# Side-chain substitutions in a minibinder against a protein-tyrosine-phosphatase

The target was a protein-tyrosine-phosphatase from Bacteroidota.

Target sequence: MRILMVCLGNICRSPLAEGIMKSKVAQNGLNWTVDSAGTGGWHSGELPDPRSRSTARQHGIDISDQRARQFRPQDFDDFDRIFVMDSQNFRDVIRQARNESDSLKVSLMLEESHPGENRSVPDPYYDDDGFEQVYQMLDDACHAFVERNIRV

Starting minibinder: GISRKEFIRELKRIIRIFIPDLMKMIKQFVVDGLSEKDFENNLDLLVGFFELLVEALIRKFLQ

Computed backbone of the complex, before any changes:
């Protein structure tokens, strides 16, 4: 399985989601690939936000090998599942979809833990205290996805 | 709600958070040759995010 995590800047939410999913993939001995991207490109080449790196490290996850990059239409070809963090990310990725097959790959990350509720992961960039909440939301969603997909 | 003075202080803080992002984006367009299409798309995204933050501040003021 090839998984892409997408938020706005690829420095706060999607790097945490990538790190968490990679950790669960490794813990379950899965042969999945995980990457992340941003709908905006102005952070390209940058490390994850220091607050995201600190939060991940507190949970034993190192995301400091990641570099931000912009989402591109080629990502529809390179990935099987594309998880967006919020409703605006969803709209921005869907706008780049070339056909229905591309669109069917895209879903809200929190639909994995709370199906049918259309929940978004809040952007913690403005809120120094929001990073642990974001971590827990992403951990729950990644756990639910892995559990559903290893039972087959 | 928050006071008018607090509103102004928080608004200035929001602006200071996003000025570096805006300046970076402008340099990418002017210096690094970022395409007109990519610049416009990125600018729309940054403006949209700024609008969401300001809307949240307005809601806090009106509470």
């Amino acid at each position: 399985m090839r998984i892409l995590m997408v938020c706005l800047g690829n420095i706060c939410r999607s790097p945490l989601a990538e790190g968490i999913m990679k950790s669960k993939v490794a813990q379950n001995g899965l042969n999945w690939t995980v990457d992340s991207a941003g709908t905006g490109g102005w952070h390209s080449g940058e490390l994850p936000d220091p607050r995201s790196r600190s939060t991940a490290r507190q949970h034993g996850i190192d995301i400091s090998d990641q570099r931000a990059r912009q989402f591109r239409p080629q990502d529809f070809d390179d990935f099987d599942r594309i998880f967006v963090m919020d409703s605006q990310n969803f709209r921005d990725v869907i706008r780049q979809a070339r056909n229905e097959s591309d669109s069917l790959k895209v879903s809200l990350m929190l639909e994995e833990s709370h199906p049918g509720e259309n929940r978004s992961v809040p952007d913690p960039y403005y809120d120094d205290d929001g990073f642990e909440q974001v971590y827990q939301m992403l951990d729950d969603a990644c756990h639910a996805f892995v559990e559903r997909n290893i039972r087959v | 709600g928050i006071s008018r003075k607090e509103f102004i202080r928080e608004l200035k803080r929001i602006i200071r958070i996003f000025i570096p992002d805006l300046m970076k984006m402008i340099k990418q367009f002017v210096v690094d040759g970022l395409s007109e299409k990519d610049f416009e798309n990125n600018l729309d995204l940054l403006v949209g995010f700024f609008e969401l933050l300001v809307e949240a501040l307005i809601r806090k003021f009106l509470q």

All structures and effects on binding were computed from a model of the interface, not measured.

## 1. K24S

Lys24, on the binder's first helix, lay against target Trp42, hydrogen-bonded to His43 and formed a salt bridge with Glu46. With serine there, the variant was a weaker predicted binder than the starting design. It could not be placed reliably on the target, but serine was probably too short to reach these partners and lacked the charge to attract Glu46.

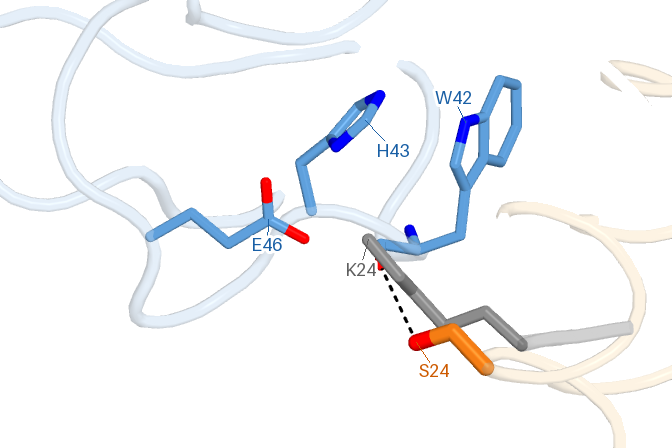
K24S beside target Trp42, His43 and Glu46, with the old side chain gray, the new one orange and target residues blue. Each close-up shows one of several predicted models, with close polar atoms joined by dashes; the discussion ignores those that don't recur across predictions.

## 2. L45H

On the binder's second helix, Leu45 touched target Leu8, Thr39 and Trp42. The computed outcome for histidine, compared with the starting design, was a loss. No dependable pose emerged, though a rigid, polar ring may have suited this largely nonpolar patch poorly.

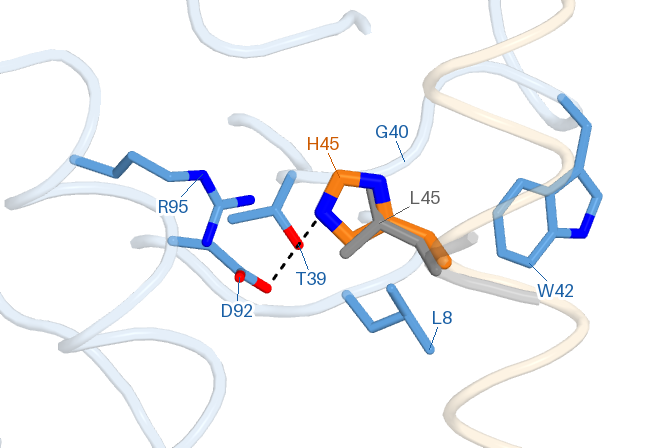
L45H among target residues including Leu8, Thr39 and Trp42.

## 3. D21R

Binder Asp21 rested against target Trp42. The arginine variant was predicted to lose a great deal of affinity. Its contacts were uncertain, and the reversed charge, the added length or both could have been responsible.

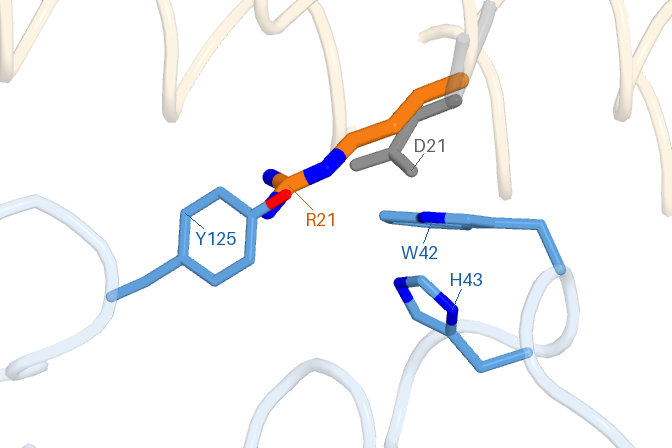
D21R laid onto the earlier design's pose, near target Trp42, His43 and Tyr125.

## 4. M25Y

Binder Met25 also leaned on target Trp42. Tyrosine in its place gave a far weaker modelled binder than the starting design. The bound arrangement was unresolved, but a broad, stiff ring plausibly failed to fit where flexible methionine had.

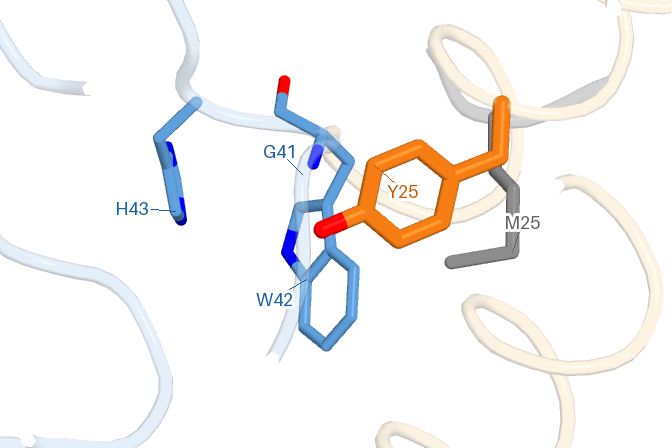
M25Y laid onto the earlier design's pose, near target Gly41, Trp42 and His43.

## 5. L46R

Binder Leu46 made a nonpolar contact with target Trp42. For arginine, the predicted result was a large loss. There was no trustworthy pose to inspect, although partly burying a charge was a likely cost. The starting design remained the best so far.

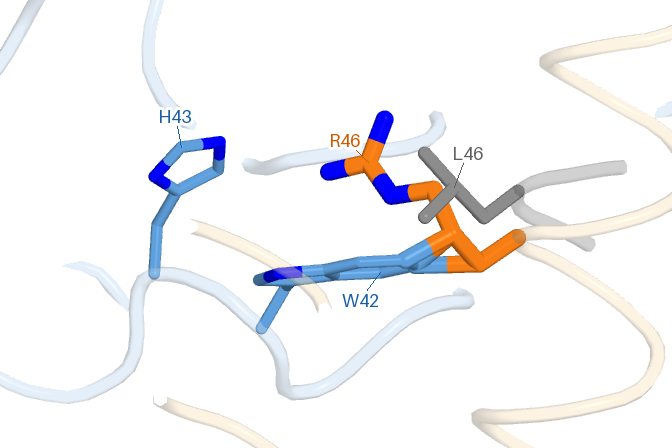
L46R beside target Trp42 and His43.

## 6. F49Q

Phe49, on the binder's second helix, sat against target Leu8, Asp123 and Tyr125. The glutamine variant was predicted to gain affinity. Gln49 touched target Leu8 and Tyr126 and hydrogen-bonded to Asp123, suggesting that an amide suited this acidic neighbor better than a phenyl ring did. Elsewhere, binder Asp21 gained contact with target Tyr125, while binder Glu10 and Arg13 lost their contacts with target Tyr126. F49Q was carried forward.

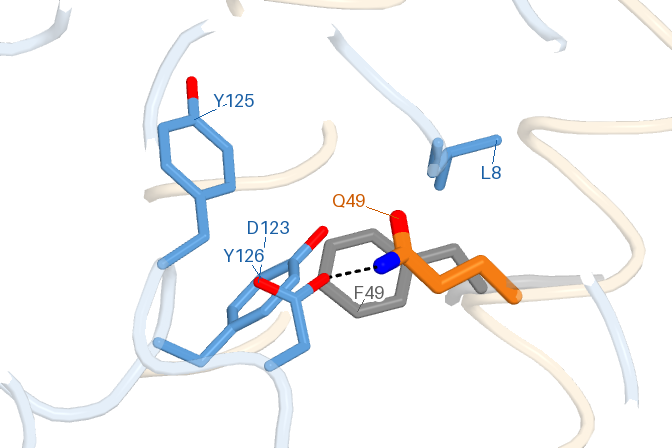
F49Q with target Leu8, Asp123, Tyr125 and Tyr126.

## 7. D21L

Binder Asp21 now touched target Trp42 and Tyr125, hydrogen-bonding to the latter. Leucine made a weaker predicted binder than the best design so far. It still met Tyr125 but could not form that bond, and binder Gln49 lost its bond to target Asp123. These polar losses apparently outweighed a new contact between binder Phe18 and target Tyr126.

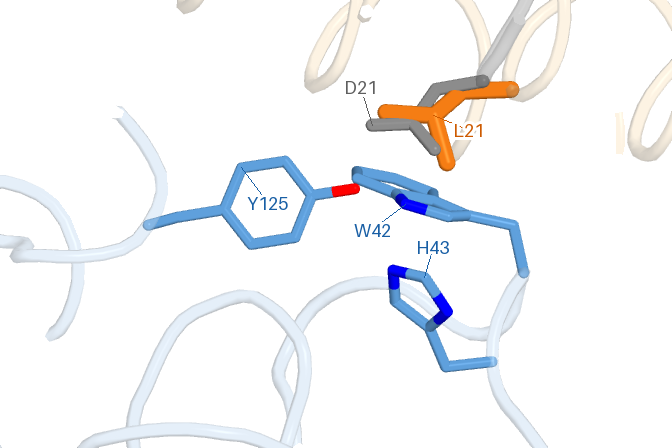
D21L near target Trp42, His43 and Tyr125.

## 8. N42V

Binder Asn42 lay against target Trp42 and hydrogen-bonded to Gln70 and the backbone of Gly41. The computed outcome for valine was a large loss against the best design so far. Its placement was uncertain, but valine's side chain cannot form hydrogen bonds and is less favorable in helices, either of which may have mattered.

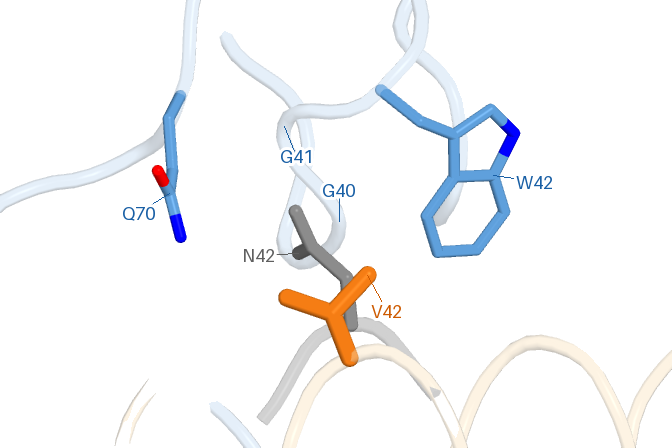
N42V with target Gly40, Gly41, Trp42 and Gln70.

## 9. L53M

Leu53, on the binder's second helix, touched target Tyr126. The methionine variant was expected to keep about the same affinity. Met53 met the same ring, seemingly an even exchange of similarly sized nonpolar side chains, and the substitution was not kept.

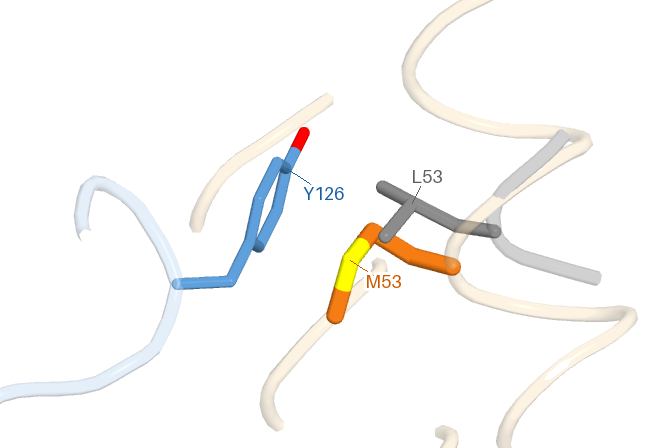
L53M beside target Tyr126.

## 10. K24L

In the best design so far, Lys24 held a hydrogen bond to target His43 and a salt bridge with Glu46. The leucine variant was modelled as a weaker binder. Leu24 settled against target Trp42, but this nonpolar contact apparently did not repay the lost polar ones.

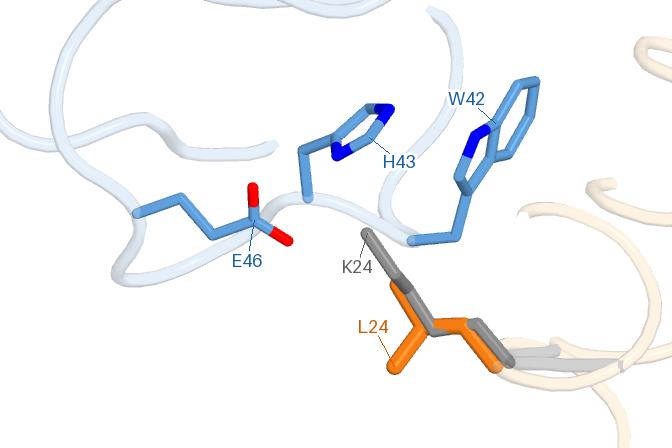
K24L near target Trp42, His43 and Glu46.

## 11. L45Q

Binder Leu45 now rested on target Leu8 and Trp42. Substituting glutamine brought a predicted loss. Gln45 kept those neighbors and added hydrogen bonds to the side chain and backbone of target Thr39, so the contacts alone did not explain the result. Stripping water from the amide may have cost more than the bonds returned.

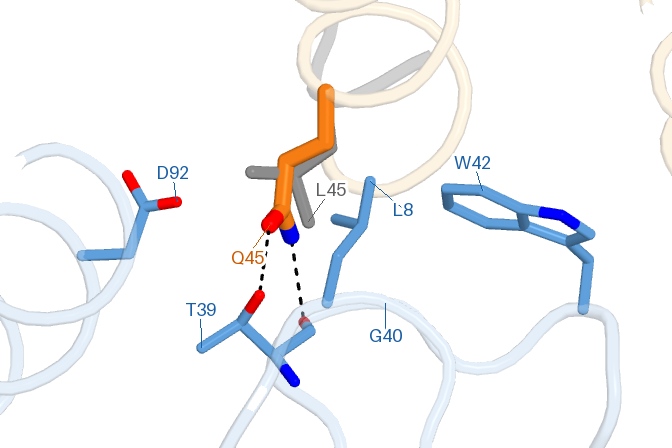
L45Q among target residues including Leu8, Thr39 and Trp42.

## 12. L45T

Threonine was next to replace binder Leu45 against target Leu8 and Trp42. This variant was predicted to lose much affinity. Thr45 reached only Trp42, and binder Gln49 lost its hydrogen bond to target Asp123. The short, polar side chain probably left the patch underfilled.

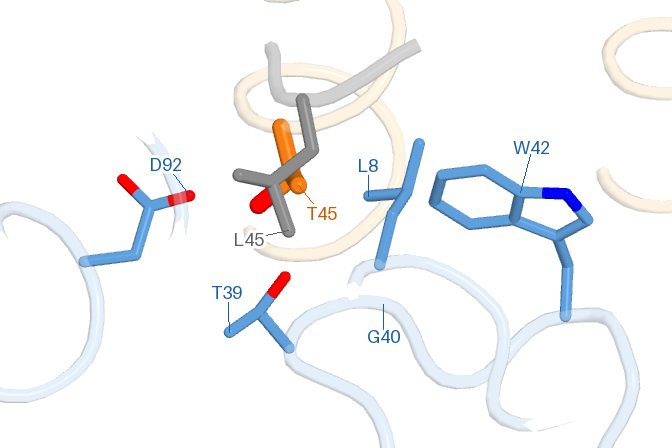
L45T with target residues including Leu8, Thr39 and Trp42.

## 13. K24V

Valine replaced binder Lys24, the partner of target His43 and Glu46. The variant was a weaker computed binder than the best design so far. Val24 only grazed target Trp42. Together with serine and leucine, it suggested that this position needed lysine's reach and positive charge.

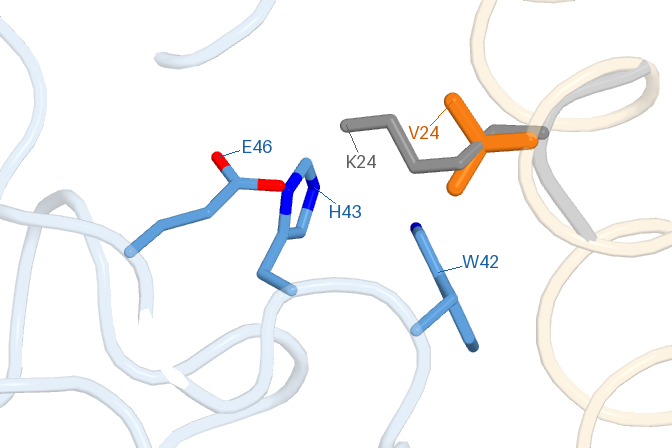
K24V beside target Trp42, His43 and Glu46.

## 14. R4K

Arg4, early in the binder's first helix, had no persistent contact with the target. The predicted outcome for lysine was a wash. Lys4 also stayed clear of the interface and preserved the charge, which likely explained the lack of effect. Arginine was retained.

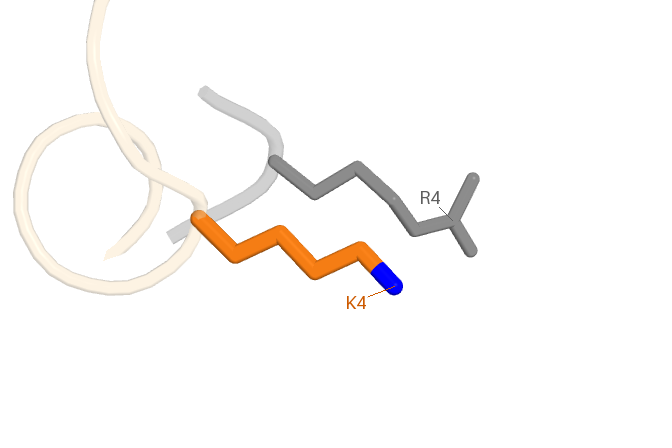
R4K, with no target residue close enough to be drawn.

## 15. L53G

Glycine removed the side chain of binder Leu53, which had lain against target Tyr126. The variant was predicted to gain a great deal of affinity. Gly53 scarcely brushed Tyr126, but binder Arg13 gained a salt bridge with target Asp128, while also nearing the like charge of target Arg51. Binder Lys24 regained contact with target Trp42 as binder Asp21 lost it. Removing bulk may have let the helices settle better around the target's Tyr126 loop, which methionine would not have allowed. L53G was carried forward alongside F49Q.

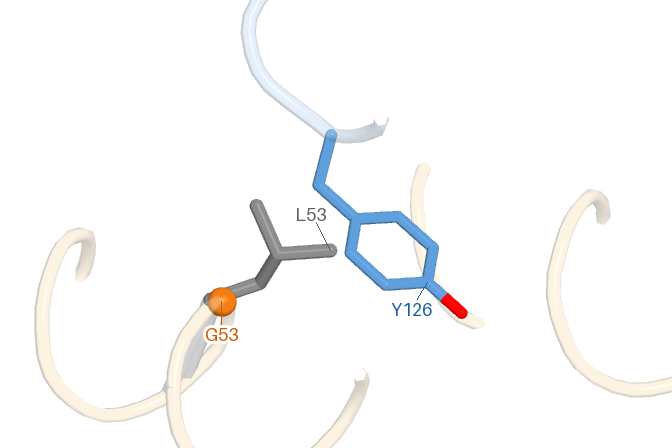
L53G beside target Tyr126, with the old binder laid onto the new pose.

## 16. L45M

In the new best design so far, Leu45 still touched target Leu8 and Trp42. Methionine gave an about equally effective predicted binder. Met45 additionally reached target Thr39 and Asp92, without evident benefit. A sufficiently long nonpolar side chain seemed to be what mattered here, and leucine stayed.

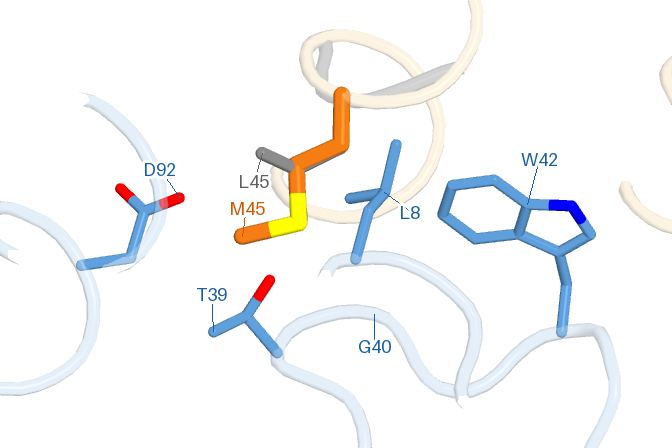
L45M with target Leu8, Thr39, Gly40, Trp42 and Asp92.

## 17. L46R

Arginine again replaced binder Leu46 beside target Trp42, this time with F49Q and L53G present. The computed outcome was a large loss. Arg46 touched Trp42 and hydrogen-bonded to target Tyr126, while binder Asp21 and Asn42 gained contacts with target Trp42 and Gly41, respectively. However, binder Arg13, Lys24 and Gln49 lost their respective contacts with target Asp128, Trp42 and Tyr126. Accommodating a long, charged side chain probably disturbed the surrounding interface, and the substitution was dropped.

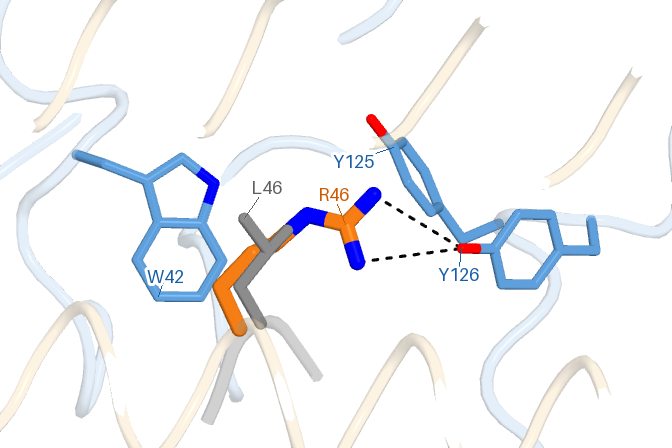
L46R near target Trp42, Tyr125 and Tyr126.

## What the predictions favored

The best design overall carried F49Q and L53G. It had a confidently modelled interface and was predicted to bind far better than the start.

Final minibinder: GISRKEFIRELKRIIRIFIPDLMKMIKQFVVDGLSEKDFENNLDLLVGQFELGVEALIRKFLQ

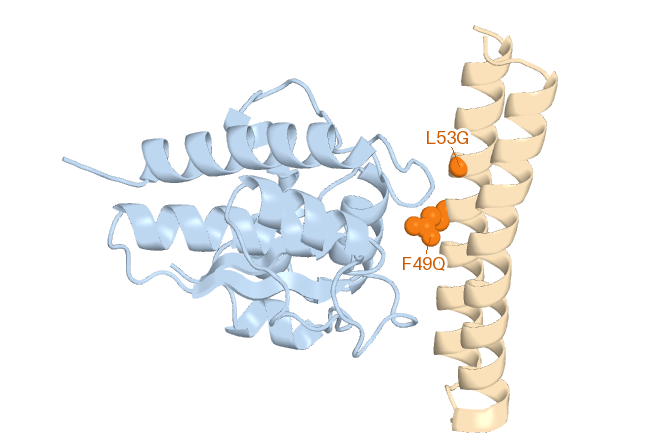
The final complex, with the target pale blue, the binder pale orange and side chains that differ from the start as orange spheres.

The predictions favored a binder that gripped the target loops bearing Trp42 and Tyr126. Around Trp42, they preferred nonpolar, nonaromatic binder residues: Met25, Leu46, and leucine or methionine at position 45. Nearby, they favored long, positive Lys24 facing target His43 and Glu46, and the amide of binder Asn42 at the backbone of target Gly41.

At the other loop, they favored binder Asp21 bonding to target Tyr125, binder Gln49 bonding to target Asp123, and glycine at binder position 53, apparently leaving room for target Tyr126. Binder Ile14, Ile17 and Phe50 also lay against that ring, while binder Arg13, Gln28 and Lys60 made polar contacts with target Asp128, Trp42 and Asp127, respectively, though none of these positions was varied.

On the binder, the predictions disfavored arginine or leucine at 21, shorter uncharged residues at 24, tyrosine at 25, valine at 42, polar residues at 45 and arginine at 46. Added contacts alone were a poor guide to predicted affinity, which seemed to depend more on matching each side chain's size and polarity to its surroundings.